# Mutating a minibinder against nicotinate-nucleotide adenylyltransferase

The target was nicotinate-nucleotide adenylyltransferase, an enzyme of NAD biosynthesis, from an unclassified Pseudomonas. The binding site consisted mostly of loops, with a few helix and strand residues, and offered a mixture of charged, polar and hydrophobic surfaces.

Target sequence: MYEIAVYGGAFNPPHIGHVNVMLEAARLARRVLVVPSFRHPDGKQMADHALRVDWLQRIVTHLQAAAISVSDVEQQLAADQPGPVYSYALLDHLAASLGVADRQLALVVGPDVLQQLPRFYQGEALLRRFAVISIAEQAPVRSSLLRERLLQGEALPEHWLAPGLNPLNYRHYAVAGH

Starting minibinder, 76 residues: MTESEKEFLKALDEYLENGKSSEDFDKLKDKFIDVMDDNGYDISLYMGISKENTLELIKDYLKKNGMPEYYKKLSE

A model of the two together, with the target as the first chain:
């Protein structure tokens, strides 16, 4: 069992697949830190970082999962450093700030990503220094599908939604420009 | 086929047709990241990825998703 699992993603918006990953990660680590990304790699607009943090906090509170917490740490890293927030830099920061041994800090990735991790920026260094956990979302839904349906005024299947959020929270995406 | 996949393939066609220019590559990468985001991958992993490694990820995607003609053209 790892000390901390780090689960990064856009969560734009969160959905049931993300919750499934959080819960599975909590079986493999003493703590799960959910870390919404601050910036898109290409600068595209996402829902505000603070809003995505708030949505995730509502989900975690609803789940009553004491091992799972949400961090806005990428906002601080983006303010402290010029340029992007790299996954390696995130893990390096968390290991130091939380006082966790490198091998006890695990990045959560999808199954396809594990094989390809050496191709990402500093991916080999990440693998040598930190742990990696492979977890599939196992859901038939994606954030883009939710955004598309909401923009078109379509109903959302309730079982796609993240527990703790209701259709009113998702209405954020019913307005053009998201 | 999703809208993001359509836009990605359009950018891939332009990249291949226009002599694999840097400008067309930047658009191709942008649209590829959209496809990966739509498939639930953590977009933060794509920060700072090199052109060479991006192209290898795109090739893997094309092979996995039954697009061998694109895979072949991109491998040339």
């Amino acid at each position: 069992m790892y000390e901390i699992a780090v689960y990064g993603g856009a969560f734009n918006p969160p959905h049931i697949g993300h919750v499934n990953v959080m819960l599975e990660a909590a079986r493999l680590a003493r703590r799960v830190l959910v870390v919404p990304s601050f910036r898109h790699p290409d600068g595209k607009q996402m829902a505000d970082h603070a809003l995505r943090v708030d949505w995730l906090q509502r989900i975690v509170t609803h789940l009553q999962a004491a091992a799972i917490s949400v961090s806005d740490v990428e906002q601080q890293l983006a303010a402290d450093q010029p340029g992007p927030v790299y996954s390696y830099a995130l893990l390096d920061h968390l290991a130091a700030s939380l006082g966790v041994a490198d091998r006890q800090l695990a990045l959560v990735v999808g199954p396809d990503v594990l094989q390809q991790l050496p191709r990402f920026y500093q991916g080999e260094a990440l693998l040598r220094r930190f742990a990696v956990i492979s977890i599939a979302e196992q859901a038939p839904v994606r954030s883009s599908l939710l955004r598309e349906r909401l923009l078109q005024g379509e109903a959302l299947p309730e079982h796609w939604l993240a527990p703790g959020l209701n259709p009113l929270n998702y209405r954020h995406y019913a307005v053009a420009g998201h | 086929m999703t809208e993001s996949e359509k836009e990605f393939l359009k950018a891939l066609d332009e990249y291949l047709e226009n002599g694999k220019s840097s400008e067309d590559f930047d658009k191709l990468k942008d649209k590829f990241i959209d496809v990966m985001d739509d498939n639930g991958y953590d977009i933060s992993l794509y920060m700072g990825i090199s052109k060479e490694n991006t192209l290898e990820l795109i090739k893997d995607y094309l092979k996995k998703n039954g697009m061998p003609e694109y895979y072949k053209k991109l491998s040339e």

All structures and binding effects described here were predicted from computer models, and none was measured. Each mutant was built on the running best, initially the starting design, and compared with it.

## Mutant 1: I43Y

Relative to the running best, I43Y made the design a far poorer predicted binder. In the binder's loop between helices 2 and 3, Ile43 had rested against the target's His40 and Pro41. The tyrosine mutant could not be placed reliably on the target, so its contacts were unknown. The larger ring may not have fitted the space occupied by a compact, branched side chain. Ile43 stayed.

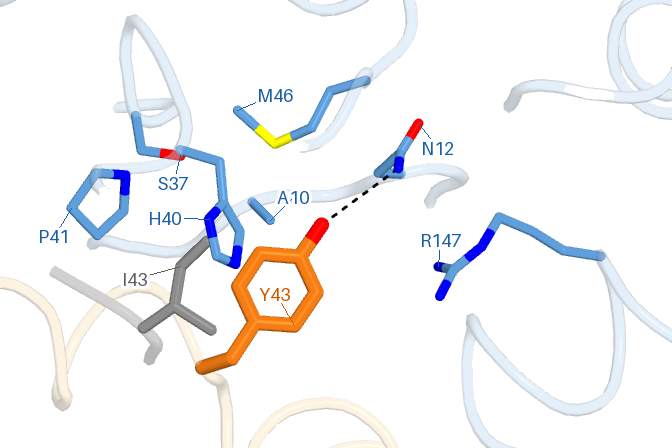
Close-up of I43Y, with the old side chain gray, the new one orange and target residues, including His40, Pro41 and Met46, blue. Here and below, any dashes link polar atoms that lie close in one sampled model; the description keeps to bonds found in a majority of the models.

## Mutant 2: L45H

L45H yielded a much looser binder in the prediction. Leu45, in the same binder loop, had packed against the target's Phe120, and with histidine no dependable binding mode emerged. A polar imidazole was plausibly a poor substitute for leucine beside a hydrophobic ring. The mutation was dropped.

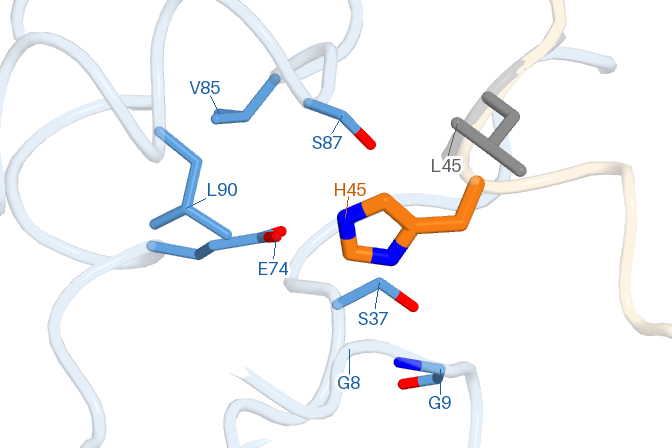
L45H is shown with target residues including Ser37, Glu74, Val85 and Ser87.

## Mutant 3: G48A

When G48A was introduced, predicted binding declined sharply. The binder's loop residue Gly48 had only grazed the target's Tyr86 and Tyr121, and the mutant's placement was uncertain. Such light contacts did not explain the loss. Perhaps there was no room for a methyl group, or the loop needed backbone angles that glycine adopts more easily than other residues. Glycine was retained.

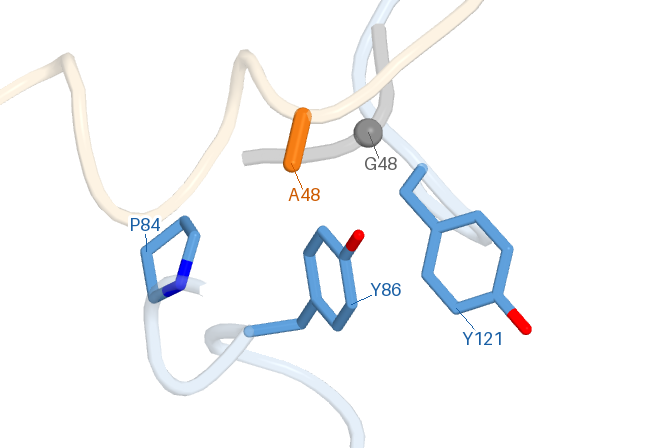
G48A is shown with the target's Pro84, Tyr86 and Tyr121.

## Mutant 4: D30S/D42N/I49V

D30S/D42N/I49V pushed predicted binding strongly upward. On binder helix 2, Asp30 had sat close to the target's Asp42, pairing like charges. Ser30 removed that repulsion and hydrogen-bonded to the target's Asp42 and Lys44. In the binder loop, Asn42 kept the old aspartate's packing against target Gly8 and Gly9 and added a hydrogen bond to the Gly9 backbone. Binder Val49 leaned on target Phe120, as isoleucine had.

Elsewhere, binder Asp38 and Ser44 gained hydrogen bonds to the target's Ser144 backbone and Glu74, respectively, and binder Ile43 reached target Met46. Binder Tyr41 lost its hold on target Asp112. Trading negative charges for neutral hydrogen-bonding groups was a reasonable explanation for the gain, but no mutation was tested alone. All three were carried into the new running best.

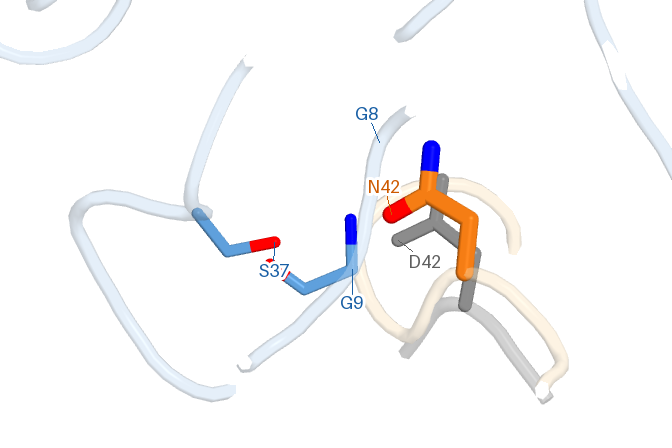
D42N is shown with the target's Gly8, Gly9 and Ser37.

## Mutant 5: K31N/N53S/L57F

The modelled interaction with the target was essentially unaffected by K31N/N53S/L57F. Position 31 on binder helix 2 only brushed target Lys44 with either side chain. On binder helix 3, Ser53 kept asparagine's hydrogen bond to the backbone of target Arg119 but lost the packing there. Binder Phe57 covered the target's Gln116, Arg119 and Phe120, as leucine had.

Other changes may have cancelled out: binder Asp34 gained a hydrogen bond to target His40, for instance, while binder Ser30 lost its bond to target Asp42. The running best was unchanged.

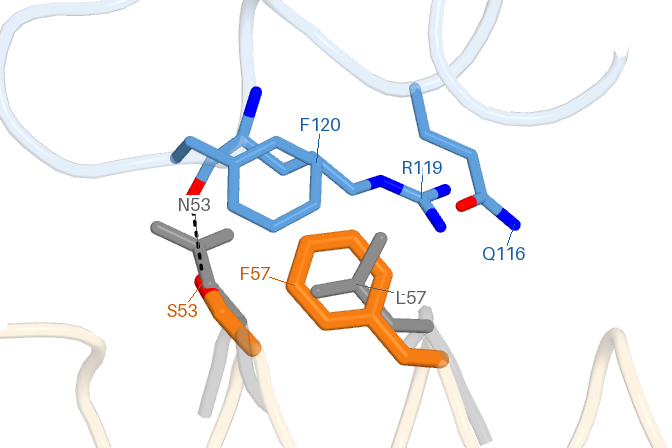
L57F and N53S are shown with the target's Gln116, Arg119 and Phe120.

## Mutant 6: N39R

For the binder carrying N39R, predicted association was favored over the running best. Asn39, on binder helix 2, had hydrogen-bonded to target Arg142. The arginine made only glancing contact with the target's Asp112, Glu137 and Arg142, while binder Tyr41 settled back against Asp112. These contacts did not clearly account for the gain, although a positive charge near acidic residues may have helped without tight packing. N39R was carried forward.

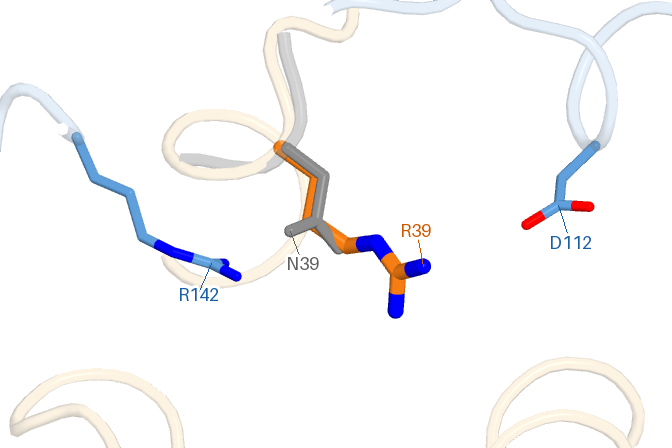
N39R is shown with the target's Asp112 and Arg142.

## Mutant 7: S30D/L45W/N53D

Compared with the running best, S30D/L45W/N53D made for a far poorer computed binder, with no trustworthy placement on the target. Binder Ser30 had hydrogen-bonded to target Asp42 and Lys44, and aspartate presumably restored the earlier repulsion. Tryptophan added considerable bulk where binder Leu45 had met target Phe120, and N53D altered a hydrogen-bonding partner of target Arg119. The effects could not be separated, and all three mutations were discarded.

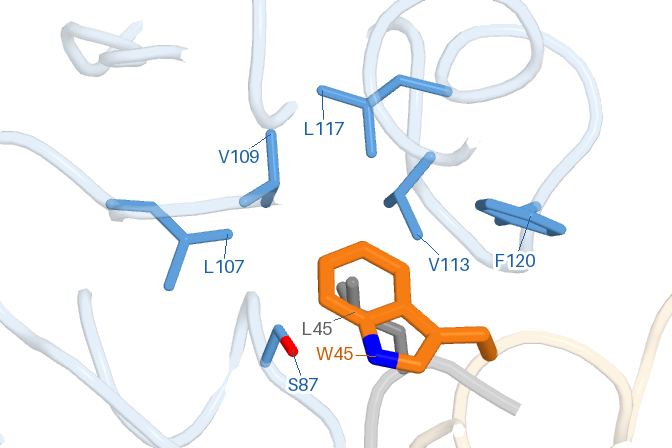
L45W is shown with target residues including Leu107, Val109, Val113 and Phe120.

## Mutant 8: D38N/M47Q/E56Q

Applied to the running best, D38N/M47Q/E56Q yielded a much looser predicted binder. The binder's loop residue Met47 had nestled among the target's Arg39, Pro41, Pro84 and Tyr86. Glutamine kept most of that packing, but met target Arg39 through a hydrogen bond to its backbone instead. On binder helix 2, Asn38 still bonded to target Ser144, but lost aspartate's bond to that residue's backbone and gained one to target Arg142. Binder position 56 stayed against target Arg119.

Binder Tyr41 and Ile43 also lost some packing. A polar amide among prolines and an aromatic ring may have been costly, as may the removal of negative charges near target arginines. None of the mutations was kept.

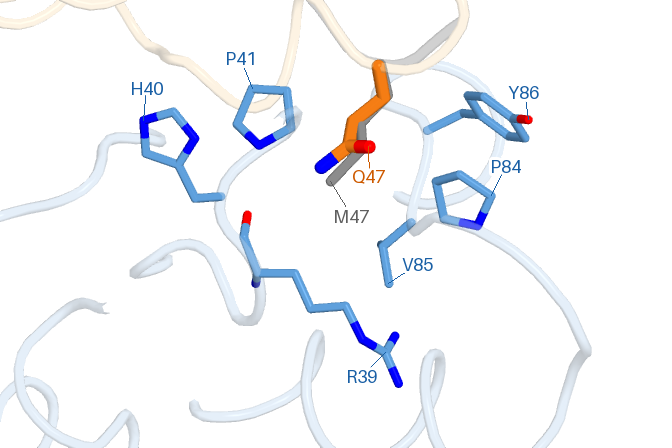
M47Q is shown with target residues including Arg39, Pro41, Pro84 and Tyr86.

## Mutant 9: S44N

When S44N was introduced into the running best, computed binding fell steeply. Both side chains hydrogen-bonded to the target's Ser37 and Glu74, so the visible differences lay with their loop neighbors. Binder Asn42 lost its packing and hydrogen bond at target Gly9, and binder Ile43 lost contact with target Met46. The longer asparagine probably preserved its own bonds by displacing the loop. Ser44 stayed.

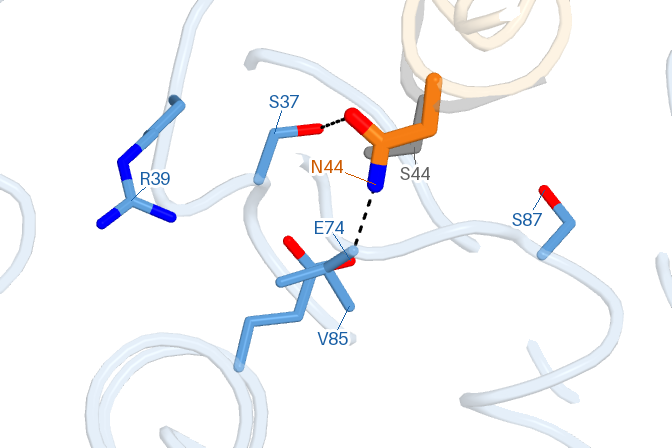
S44N is shown with target residues including Ser37, Glu74 and Ser87.

## Mutant 10: D38T/L45P/M47L

D38T/L45P/M47L drove predicted binding far downward and left no reliable complex to inspect. Binder Asp38 had bonded to target Ser144, Leu45 had met target Phe120, and Met47 had occupied the patch around target Pro84 and Tyr86. Proline restricts the backbone and lacks an amide hydrogen, so it may have distorted the loop, but either accompanying mutation could also have contributed. The set was dropped.

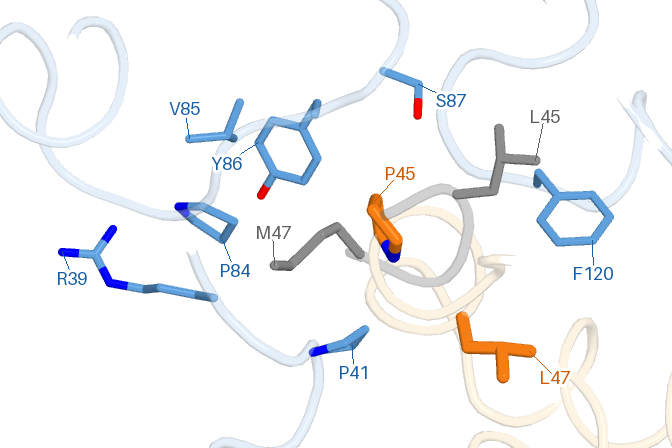
M47L and L45P are shown with the mutant laid onto the earlier design's pose, beside target residues including Pro41, Tyr86 and Phe120.

## Mutant 11: Y41E

The predicted interaction with the target benefited from Y41E. In the binder loop, Tyr41 had lain against the target's Gly110, Asp112 and Val113 and hydrogen-bonded to Asp112. Glutamate gave up the Asp112 contacts, kept the other packing and formed a hydrogen bond to the Gly110 backbone. A carboxylate is a good acceptor for a backbone amide, which may have outweighed the loss of the ring. Y41E joined the running best.

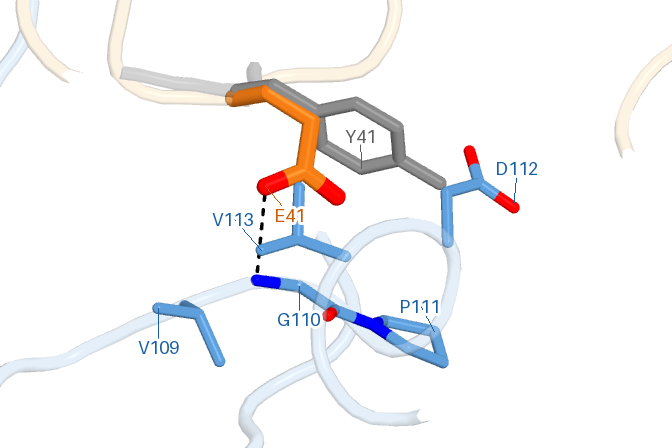
Y41E is shown with target residues including Gly110, Asp112 and Val113.

## Mutant 12: Y46L/M47Y/N53Q

For the binder carrying Y46L/M47Y/N53Q, modelled association was strongly disfavored relative to the running best. The binder's loop residue Tyr46 had packed against target Pro41 and Phe120, which leucine scarcely reached. Binder Tyr47 bonded to the backbone of target His40 but lost methionine's packing with target Arg39. Binder Gln53 still touched target Arg119, without asparagine's hydrogen bonds.

The bond from binder Asn42 to target Gly9 also disappeared. Together these changes suggested a less well seated loop, without singling out one mutation. None was carried forward.

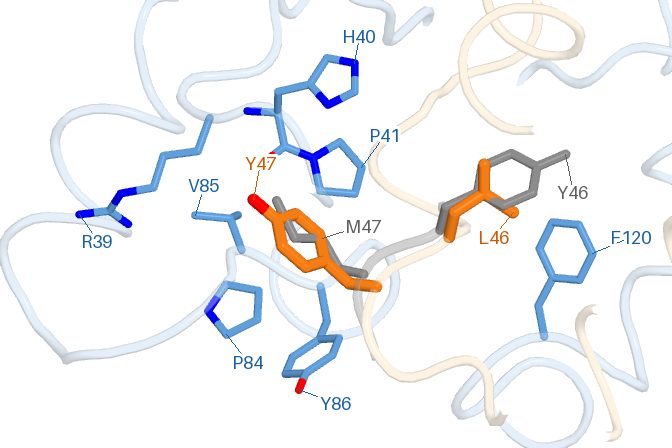
M47Y and Y46L are shown with target residues including His40, Pro41, Tyr86 and Phe120.

## Mutant 13: K64R

Relative to the running best, K64R gave a roughly equivalent predicted binder. Lys64, on binder helix 3, had hydrogen-bonded to target Gln115, whereas arginine formed a salt bridge with target Asp112. The binder's Met36, Arg39 and Glu41 also gained contacts with Asp112. The added contacts brought no clear advantage, perhaps because charged groups must shed water to pair. Lys64 was retained.

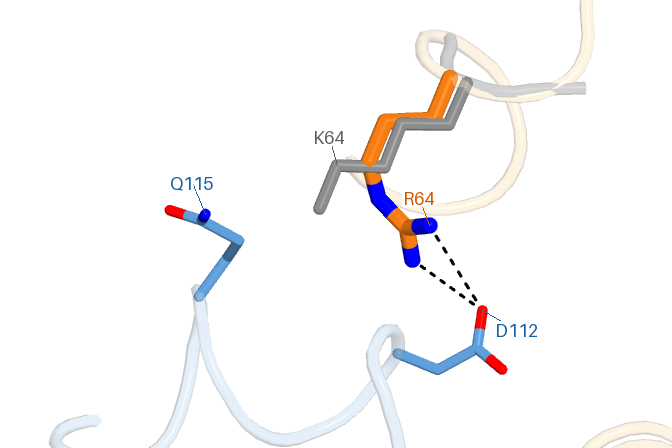
K64R is shown with the target's Asp112 and Gln115.

## Mutant 14: L45H

L45H, applied to the updated running best, again yielded a much looser predicted binder. This time the contacts could be inspected. Histidine lost leucine's packing against target Phe120 and only skimmed the target's Ser37, Glu74, Val85, Tyr86 and Ser87. Binder Asn42 also lost its bond to target Gly9. This supported the inference that histidine sacrificed a hydrophobic contact for little in return. Leu45 stayed.

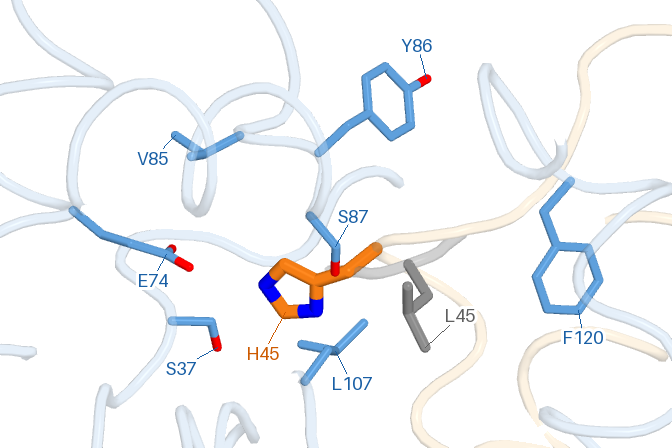
L45H is shown with target residues including Ser37, Glu74, Tyr86 and Phe120.

## Mutant 15: I43R/Y46L/E56D

With I43R/Y46L/E56D introduced, predicted binding declined greatly, and the binder's position became uncertain. Binder Ile43 had been surrounded by the target's Ala10, Ser37, His40, Pro41 and Met46, probably an awkward setting for a long, charged arginine. However, Y46L also removed the ring lying against target Pro41 and Phe120, and E56D shortened a side chain touching target Arg119. The cause remained unresolved, and the mutant was set aside.

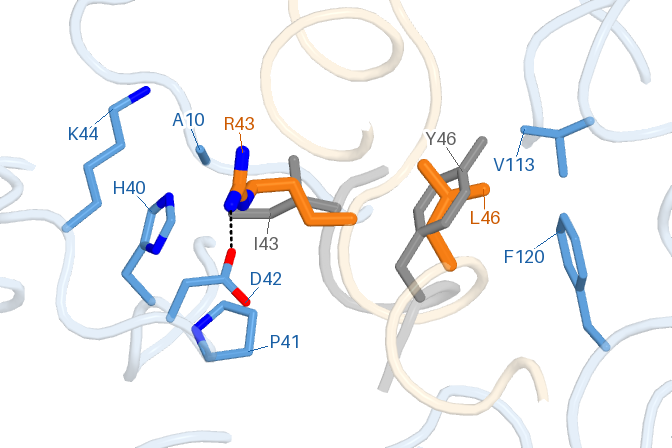
I43R and Y46L are shown with target residues including Ala10, His40, Pro41 and Phe120.

## The final design

The best design overall was mutant 11, which carried D30S/N39R/Y41E/D42N/I49V. It was predicted to bind far better than the starting design, and its interface was modelled with confidence.

Final sequence: MTESEKEFLKALDEYLENGKSSEDFDKLKSKFIDVMDDRGENISLYMGVSKENTLELIKDYLKKNGMPEYYKKLSE

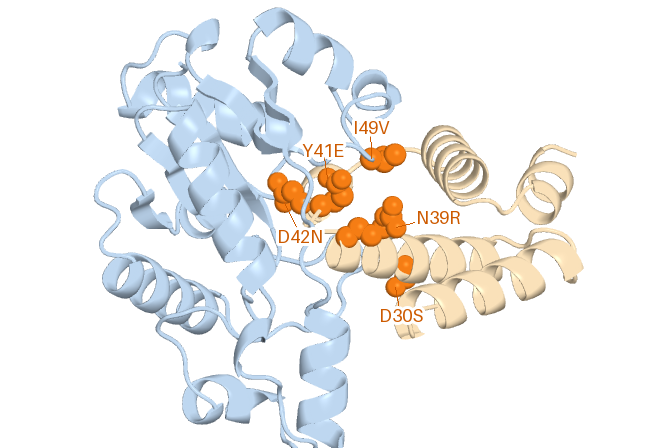
The whole final complex is shown with the target pale blue, the binder pale orange and the side chains that differ from the start as orange spheres.

## What this target wants from a binder

The predictions favored a closely fitted binder loop with hydrophobic anchors: Ile43 against target His40, Pro41 and Met46, Leu45 and Tyr46 against target Phe120, and Met47 among target Pro41, Pro84 and Tyr86. Small residues suited the binder positions between and beside them, with Ser44 bonding to target Ser37 and Glu74, and glycine at 48. Single mutations supported the preferences at 43, 44, 45 and 48, while the evidence for 46 and 47 came only from combinations.

Around this core, the predictions favored matched polar groups. Binder Glu41 bonded to the backbone of target Gly110, and binder Arg39 formed a salt bridge with target Asp112 in the final model. The binder's neutral Ser30 and Asn42 were favored as a set with Val49. Binder positions 31, 53, 57 and 64 tolerated some substitutions without clear gain.

The models argued against bulkier or more polar replacements for the loop's anchors, against enlarging binder Ser44 or Gly48 and, less directly, against an acidic side chain facing target Asp42.